Designing an antibody against a DUF6455 protein

The target is a DUF6455 domain-containing protein from Rhodobacterales, and the sequence used here may be just one domain of it.

Target sequence: MGFLSYFQRLDRAGRLFNGMADRMGVDVRADNGSEAGVAAYRGALMRCANCARPETCAGWQVEHHTAAAPPDYCRNRDVLEAMMRS

The binder is an antibody Fv, made of heavy and light variable domains.

Starting design: VH: EVQLLESGGGVVQPGGSLRLSCAASGFTPGDFATNWVRQAPGRGLEWVSAILESTGLAYYADSVKGRFTISRDNSKNTLYLQMNSLRAEDTAVYYCAKGEYLGDSYDDGAGIIYWGQGTLVTVSS VL: DIVMTQSPLSLPVTPGEPASISCRSSQSVVESDDENSLDWYLQKPGQSPQLLIYLSSNRFSGVPDRFSGSGSGTDFTLKISRVEAEDVGVYYCMQAMQGNITFGQGTRLEIK

Here is the predicted structure of the unmutated complex.
Amino acid sequence: MGFLSYFQRLDRAGRLFNGMADRMGVDVRADNGSEAGVAAYRGALMRCANCARPETCAGWQVEHHTAAAPPDYCRNRDVLEAMMRS
Amino acid sequence: EVQLLESGGGVVQPGGSLRLSCAASGFTPGDFATNWVRQAPGRGLEWVSAILESTGLAYYADSVKGRFTISRDNSKNTLYLQMNSLRAEDTAVYYCAKGEYLGDSYDDGAGIIYWGQGTLVTVSS
Amino acid sequence: DIVMTQSPLSLPVTPGEPASISCRSSQSVVESDDENSLDWYLQKPGQSPQLLIYLSSNRFSGVPDRFSGSGSGTDFTLKISRVEAEDVGVYYCMQAMQGNITFGQGTRLEIK
Repeated sequence: MGFLSYFQRLDRAGRLFNGMADRMGVDVRADNGSEAGVAAYRGALMRCANCARPETCAGWQVEHHTAAAPPDYCRNRDVLEAMMRS
Repeated sequence: EVQLLESGGGVVQPGGSLRLSCAASGFTPGDFATNWVRQAPGRGLEWVSAILESTGLAYYADSVKGRFTISRDNSKNTLYLQMNSLRAEDTAVYYCAKGEYLGDSYDDGAGIIYWGQGTLVTVSS
Repeated sequence: DIVMTQSPLSLPVTPGEPASISCRSSQSVVESDDENSLDWYLQKPGQSPQLLIYLSSNRFSGVPDRFSGSGSGTDFTLKISRVEAEDVGVYYCMQAMQGNITFGQGTRLEIK
């Protein structure tokens, strides 16, 4: 039962997405200077904001300091893996 | 104790620019989305802009898109609102405002809890 | 934008009597987990706004229990069970759904 406002949910999503990217060695801000890059980052945050497992994701990140891939439930797997290859 | 203090208001001609500042104290850095809300004299509240602490992504009301830019400094203790191409209808008291996460986890909180005292912007010929 | 419409815009009340303020949104503000992205604020004369109720029905810390919020979807109500002189000011509903925040026009509560 969460009582987070819209922007607070996005703030939590930002922490989780950035945390996952850090474990994978991905710089999610590398293309934030372009309109397309900002739109992609906003899309990734919306997927995390609607994630059914935010506490599970947070716990997984505590247990995994580095990772080659996100957990199987992560809706941002394709985005994160594509950014790793860049 | 949580405190917000706006500054930078003043009188400016239409088409001019101002930069507002919001000094925050008593906050844990990176914890809250921060907002600008304005109130024209004798009028109601109008949300202007927000910035996310975790990502730096900014959001704007349609009435200010393309003219206003919200930003933060590296210390994250100060919020800015750069206002360009100012119009008479931008005349208002400008508040900075922040929410707070409630409890020990980031799954409970209120969107706007703390408000500064406001700074007046007057756009007139 | 989601338009928030308050009623009444002016509300004179005799001290000790109840008051009720309506807020209607142009679109649903119900989130996927049945929570309503609807907050209530009071701006007392000469002061900055202060939070009363968040997520339609949760009383913020320090707010007297004579204030209560209810409603869902598009139709919300703030009630004051017994109005006191310190309750004078302008009441605003606010929605924070979908990345744009909008306020109602305000309801001015006055002692008659």

The site covers the target's N-terminal loop, Gly2 to Ser5, the helical stretch from Tyr6 to Asn18, and later helical residues including Tyr41, Arg42 and Leu45. Antibody residues are always marked heavy or light and are numbered sequentially along each chain; unmarked residues belong to the target.

Every structure and outcome here is a prediction, with no affinity measurements behind it. Each mutant is built on and compared with the baseline, the best design so far.

What happens with glutamate in place of heavy Asp31 and asparagine in place of heavy Gly109?

Prediction: The mutant ranks about the same, so neither mutation is kept. The longer glutamate reaches Arg15 for a salt bridge, while the asparagine trades a backbone hydrogen bond with Phe3 for a bond to the Gly2 backbone. Heavy Ser54 loses some packing, so gains and losses may cancel.

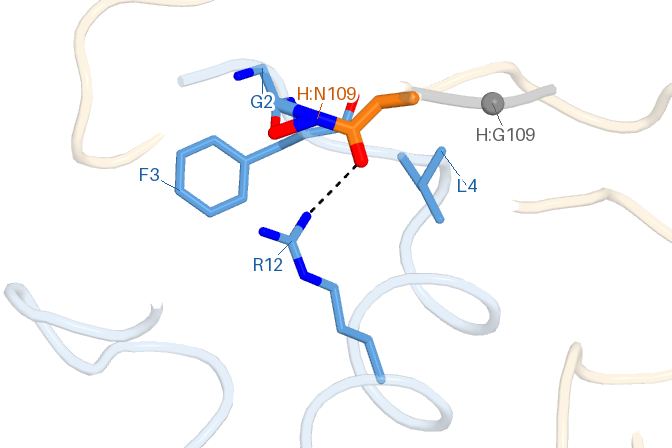
Asparagine in place of heavy Gly109 near Gly2, Phe3 and Leu4, with the old side chain gray, the new one orange and target residues blue. Only one of the repeated predictions is pictured each time, with dashes for its possible hydrogen bonds; the description keeps to bonds found in a majority of the models.

How does the design fare with isoleucine in place of heavy Phe32 and phenylalanine in place of heavy Tyr101?

Prediction: Its rank is essentially unchanged. The isoleucine settles against Phe7, Gln8 and Asp11, where the old ring made little contact. Without its hydroxyl, heavy residue 101 loses its hydrogen bonds to Gln8 and Arg15, and CDR-H2 gives up backbone bonds to Asp11. The new packing may offset these losses.

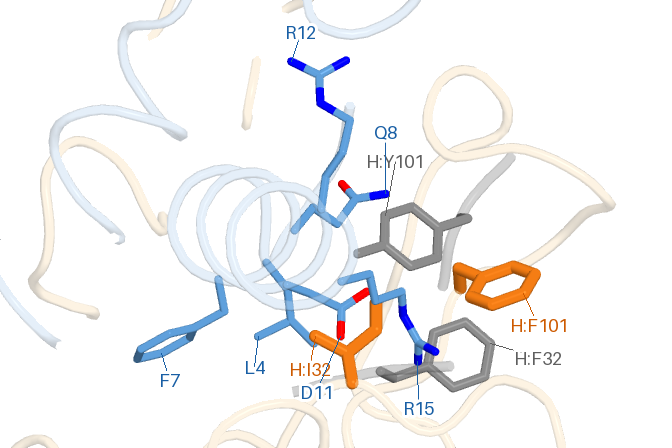
Phenylalanine in place of heavy Tyr101 and isoleucine in place of heavy Phe32, with Phe7, Gln8, Asp11 and Arg15.

What about arginine in place of heavy Leu52 and methionine in place of heavy Gly109?

Prediction: This ranks far worse. The leucine, in CDR-H2, lies against Phe7, Leu10 and Asp11, and the mutant cannot be placed reliably on the target. A charge probably suits that largely hydrophobic patch poorly, although replacing the flexible glycine in CDR-H3 could also contribute.

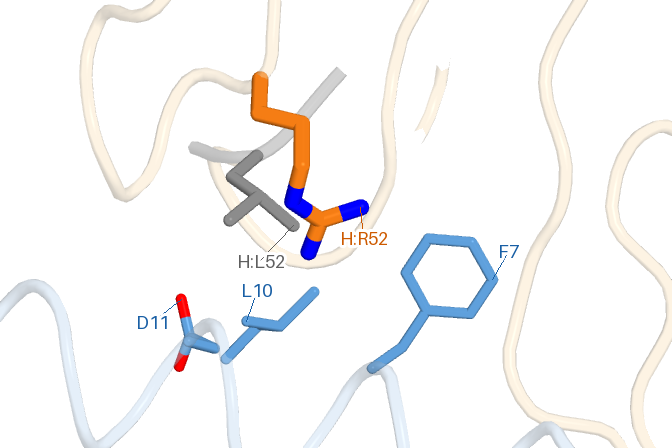
Arginine in place of heavy Leu52, with Phe7, Leu10 and Asp11.

What follows from threonine in place of heavy Glu53 and tryptophan in place of heavy Tyr101?

Prediction: The mutant ranks level with the baseline. Heavy residue 53 bonds to Asp11 through its backbone, which threonine does equally well. Tryptophan keeps the contact with Leu4 but drops the tyrosine's hydrogen bonds, again suggesting that they are dispensable.

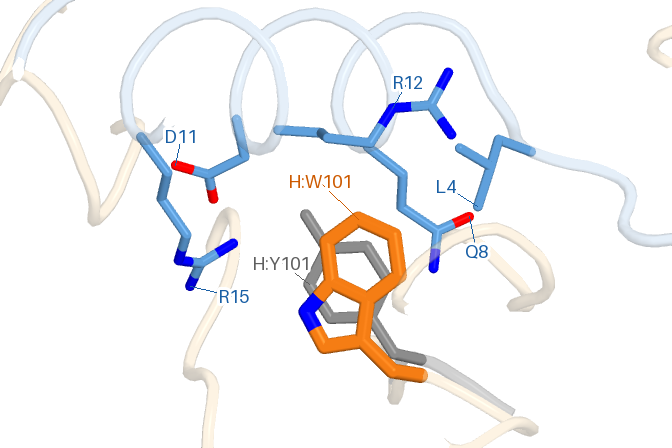
Tryptophan in place of heavy Tyr101, with Leu4, Gln8 and Arg15.

And if tryptophan in place of heavy Tyr101 comes with isoleucine in place of light Glu35?

Prediction: The ranking hardly moves. Tryptophan now rests on both Leu4 and Gln8. The isoleucine loses the glutamate's contact with Phe3 and only grazes Gly2, so a hydrophobic side chain does not necessarily find a hydrophobic neighbor.

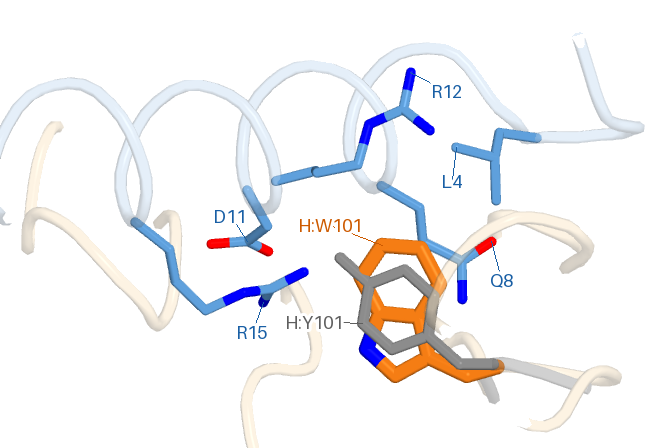
Tryptophan in place of heavy Tyr101, with Leu4, Gln8, Asp11 and Arg12.

What is the effect of methionine in place of heavy Leu52 and leucine in place of heavy Tyr59?

Prediction: The pair ranks worse and yields no dependable model of the complex. Both original residues cover Phe7 and Leu10, and the tyrosine also hydrogen-bonds to Arg42. The replacements are hydrophobic, so shape or the missing hydroxyl may matter, but the two mutations cannot be separated here.

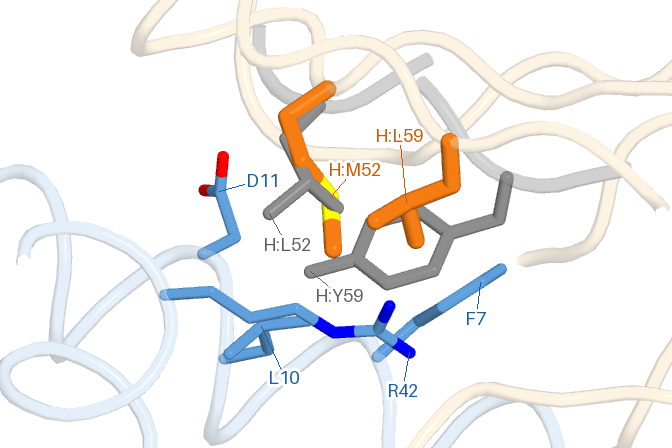
Methionine in place of heavy Leu52 and leucine in place of heavy Tyr59, with Phe7, Leu10, Asp11 and Arg42.

What does threonine in place of heavy Leu52 do alone?

Prediction: It ranks worse, and its position on the target is uncertain. This time the loss belongs to one mutation. Shorter and more polar than leucine, threonine probably cannot fill the space against Phe7 and Leu10.

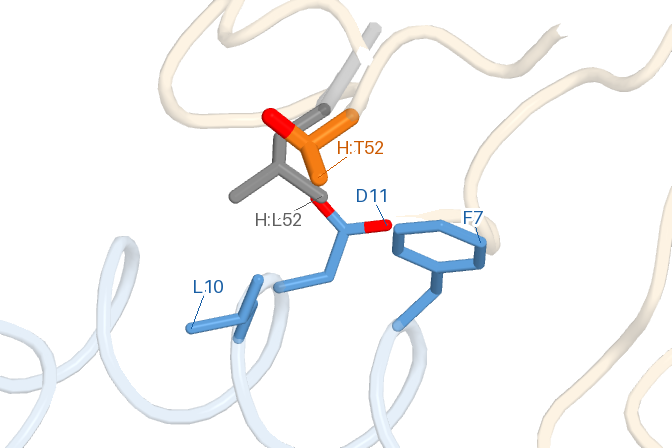
Threonine in place of heavy Leu52, with Phe7, Leu10 and Asp11.

How about tyrosine in place of light Ser37?

Prediction: The mutant ranks better and becomes the baseline. The small serine in CDR-L1 has no lasting contact with the target, whereas the ring reaches Phe3, Leu4 and Ser5. Covering this partly hydrophobic loop is the likely benefit, and the backbone of heavy Ala110 also gains a hydrogen bond to Gln8.

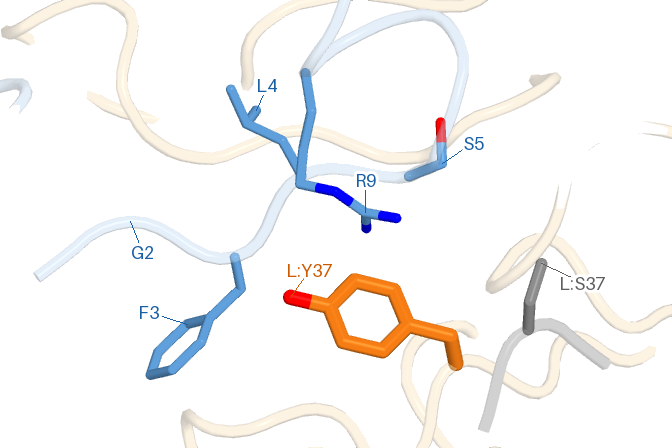
Tyrosine in place of light Ser37, with Phe3, Leu4 and Ser5.

What comes of tyrosine in place of heavy Gly30 and glutamine in place of heavy Thr55?

Prediction: Together they rank worse. The glycine only brushes Arg15, and the tyrosine finds no stable partner. The compact threonine fits among Gly14, Tyr41 and Leu45, while glutamine retains only Tyr41. That lost fit is a plausible cause, though removing glycine may also strain CDR-H1.

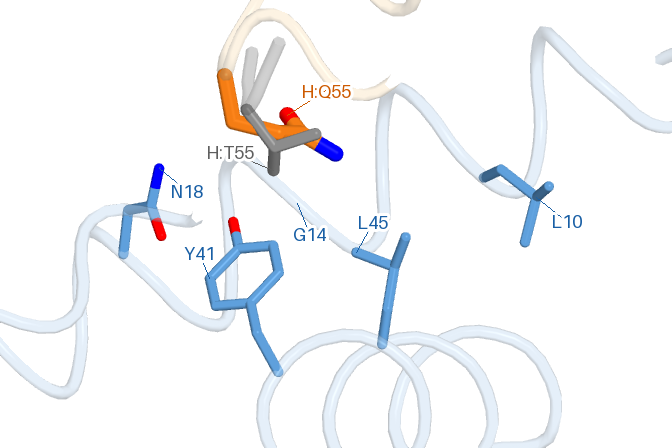
Glutamine in place of heavy Thr55, with Gly14, Tyr41 and Leu45.

Where does the design stand with lysine in place of heavy Leu52 and valine in place of light Gly99?

Prediction: It ranks far worse, with no trustworthy bound arrangement. Lysine, like arginine, puts a charge where leucine meets Phe7 and Leu10, and nearby Asp11 apparently does not compensate. Valine might also crowd Tyr6 and Phe7, which the glycine just skims.

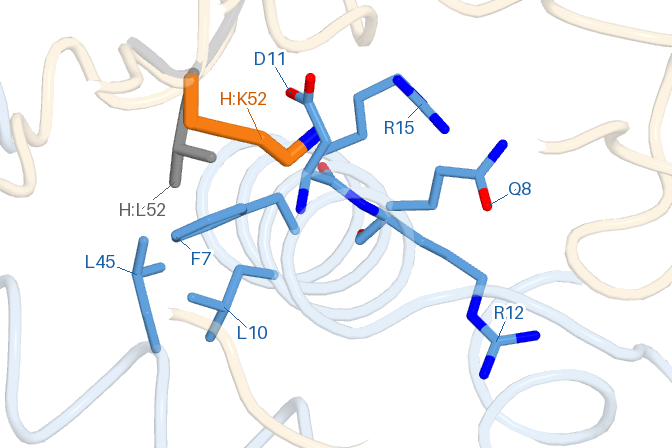
Lysine in place of heavy Leu52, laid onto the earlier design's pose, with Phe7, Leu10 and Asp11.

What changes with tyrosine in place of heavy Phe32 and proline in place of heavy Ser54?

Prediction: This mutant ranks worse. The tyrosine gains contact with Asp11 and Arg15, but the serine's hydrogen bonds to Asp11 and Asn18 disappear. Proline has neither a hydroxyl nor a backbone NH to donate, which probably outweighs the added packing.

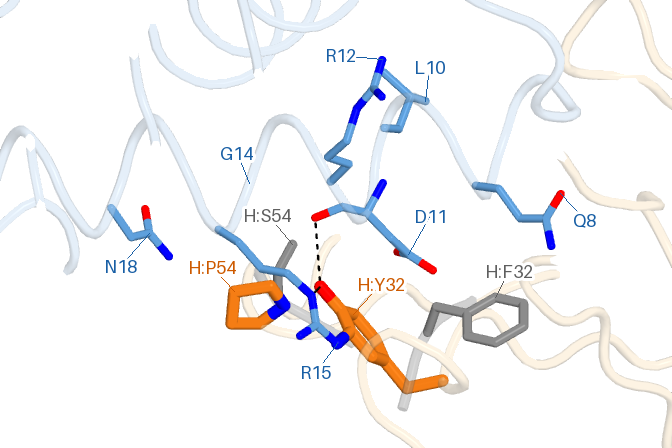
Proline in place of heavy Ser54 and tyrosine in place of heavy Phe32, with Asp11, Gly14, Arg15 and Asn18.

What happens with aspartate in place of light Glu35 and tyrosine in place of light Ile101?

Prediction: The pair ranks better, and both mutations carry forward. Aspartate preserves the contact with Phe3. The tyrosine, in CDR-L3, lies against Phe7 as isoleucine does and adds a hydrogen bond to its backbone, while the heavy Gly111 backbone bonds to Ser5. A ring that both packs and bonds is an attractive explanation, but neither mutation is tested alone.

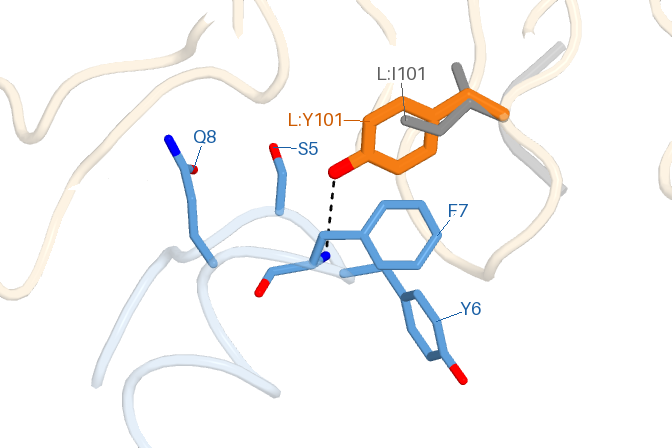
Tyrosine in place of light Ile101, with Ser5, Tyr6, Phe7 and Gln8.

How does methionine in place of heavy Tyr59 fare?

Prediction: It ranks far worse. Methionine still touches Phe7 and Leu10, so its own contacts do not explain the drop. Elsewhere, heavy Ala33, Leu52 and Glu53 lose interactions with Asp11, despite gains around Phe7 and Gln8. The rigid ring may help hold the target helix in register.

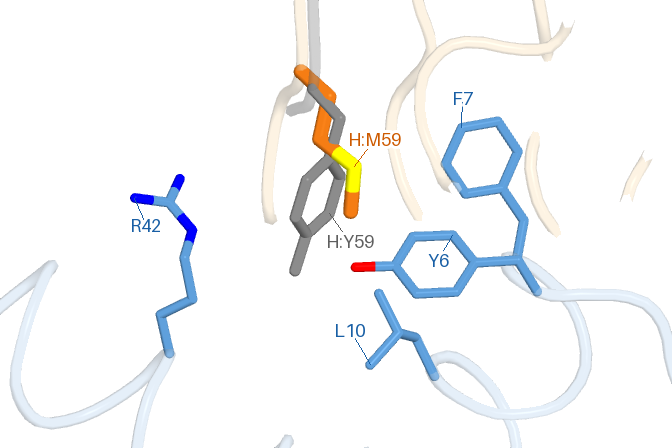
Methionine in place of heavy Tyr59, with Phe7, Leu10 and Arg42.

What about arginine in place of heavy Glu53 and proline in place of heavy Ala58?

Prediction: The rank stays much the same, and neither is adopted. Both positions keep their backbone hydrogen bonds, to Asp11 and Arg42 respectively. Even a charge reversal passes, presumably because the side chain is not what makes the contact.

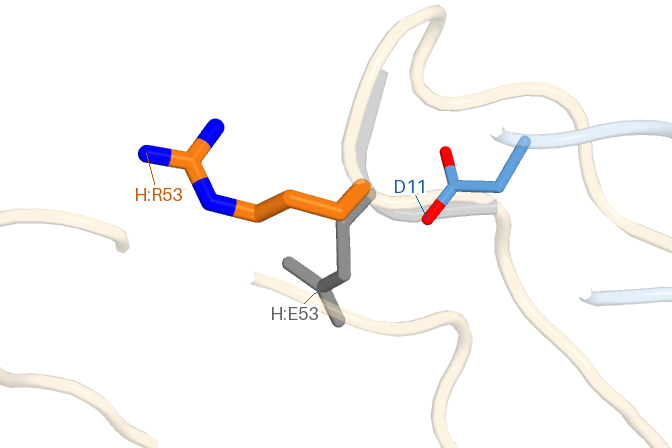
Arginine in place of heavy Glu53, with Asp11.

What is the result of threonine in place of heavy Tyr101 and isoleucine in place of light Leu55?

Prediction: This mutant ranks better and takes over as the baseline. Threonine gives up the bond to Arg15 and most contact with Leu4, and isoleucine withdraws from Phe3. These losses do not explain the improvement. However, heavy Asp107 no longer sits close to the target's Glu55, so relief of charge repulsion may contribute.

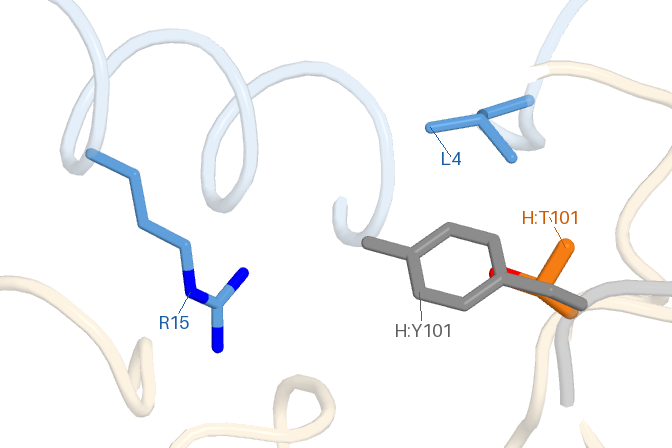
Threonine in place of heavy Tyr101, with Leu4 and Arg15.

What do valine in place of heavy Ser54 and arginine in place of light Tyr37 bring?

Prediction: They rank worse. Valine keeps a backbone bond to Asp11 but loses the serine's other hydrogen bonds there and at Asn18. Arginine still covers Phe3 and Leu4, and bonds to the Leu4 backbone, but brings positive charge near Arg9. Either mutation could be responsible.

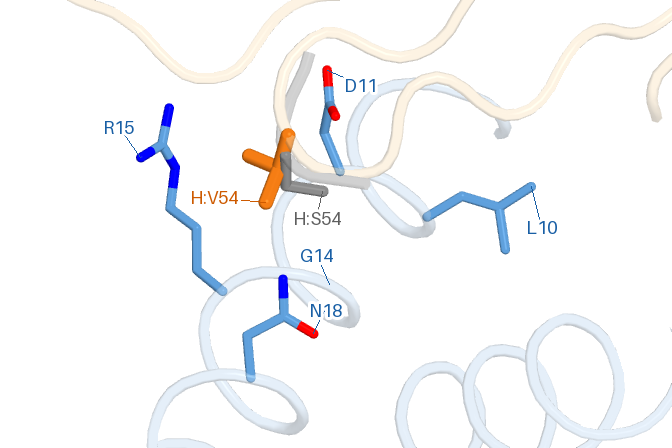
Valine in place of heavy Ser54, with Asp11, Gly14, Arg15 and Asn18.

And arginine in place of heavy Glu53 with serine in place of light Ala96?

Prediction: The mutant ranks alongside the baseline, which stays. Backbone bonds to Asp11 and Tyr6 survive, and the serine adds a hydrogen bond to Ser5. That bond may do little more than replace bonds to water.

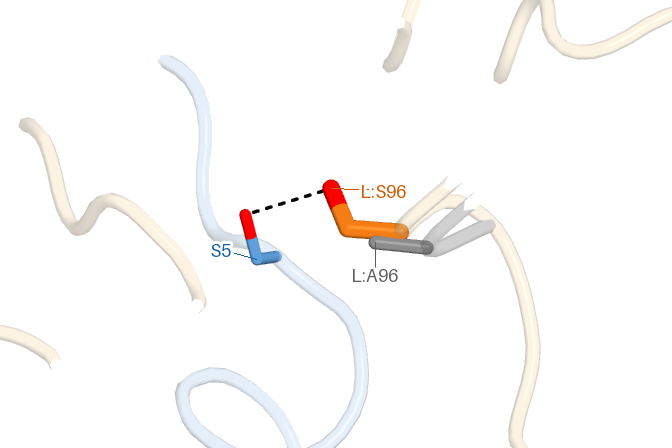
Serine in place of light Ala96, with Ser5.

The best design overall carries threonine in place of heavy Tyr101, aspartate in place of light Glu35, tyrosine in place of light Ser37, isoleucine in place of light Leu55 and tyrosine in place of light Ile101. It ranks far better than the start, and its predicted interface is moderately confident.

Final design: VH: EVQLLESGGGVVQPGGSLRLSCAASGFTPGDFATNWVRQAPGRGLEWVSAILESTGLAYYADSVKGRFTISRDNSKNTLYLQMNSLRAEDTAVYYCAKGETLGDSYDDGAGIIYWGQGTLVTVSS VL: DIVMTQSPLSLPVTPGEPASISCRSSQSVVESDDDNYLDWYLQKPGQSPQLLIYISSNRFSGVPDRFSGSGSGTDFTLKISRVEAEDVGVYYCMQAMQGNYTFGQGTRLEIK

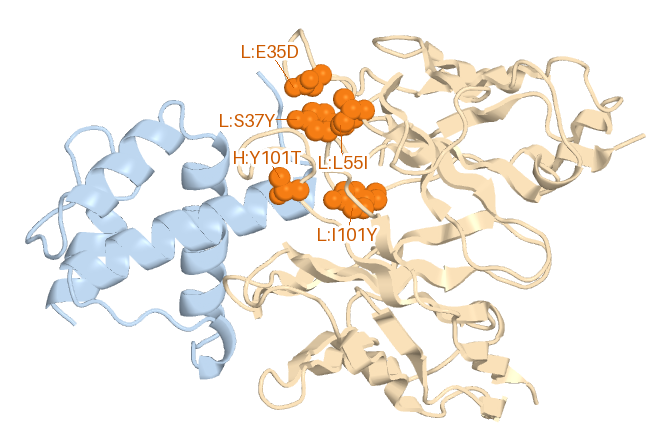
The whole final complex, with the target pale blue, the binder pale orange and side chains that differ from the start as orange spheres.

So what does this target want? The predictions favor a close hydrophobic fit around Phe7 and Leu10, with leucine at heavy 52 and tyrosine at heavy 59, supported by heavy Trp47 and Ala50. Farther along, they favor small hydroxyl-bearing residues: heavy Ser54 bonding to Asp11 and Asn18, and heavy Thr55 nestled among Gly14, Tyr41 and Leu45.

On the light chain, they favor tyrosine at 37 over the N-terminal loop and, alongside aspartate at 35, tyrosine at 101 against Phe7. Light Glu31 retains its salt bridge to Arg9. Heavy 53 works through its backbone and tolerates varied side chains, while heavy 101 needs no aromatic ring.

The predictions argue against replacing heavy Leu52 or Tyr59. Less firmly, because the evidence comes from paired mutations, they disfavor charge at heavy 52, loss of hydrogen bonding at heavy 54, a longer side chain at heavy 55 and positive charge beside Arg9.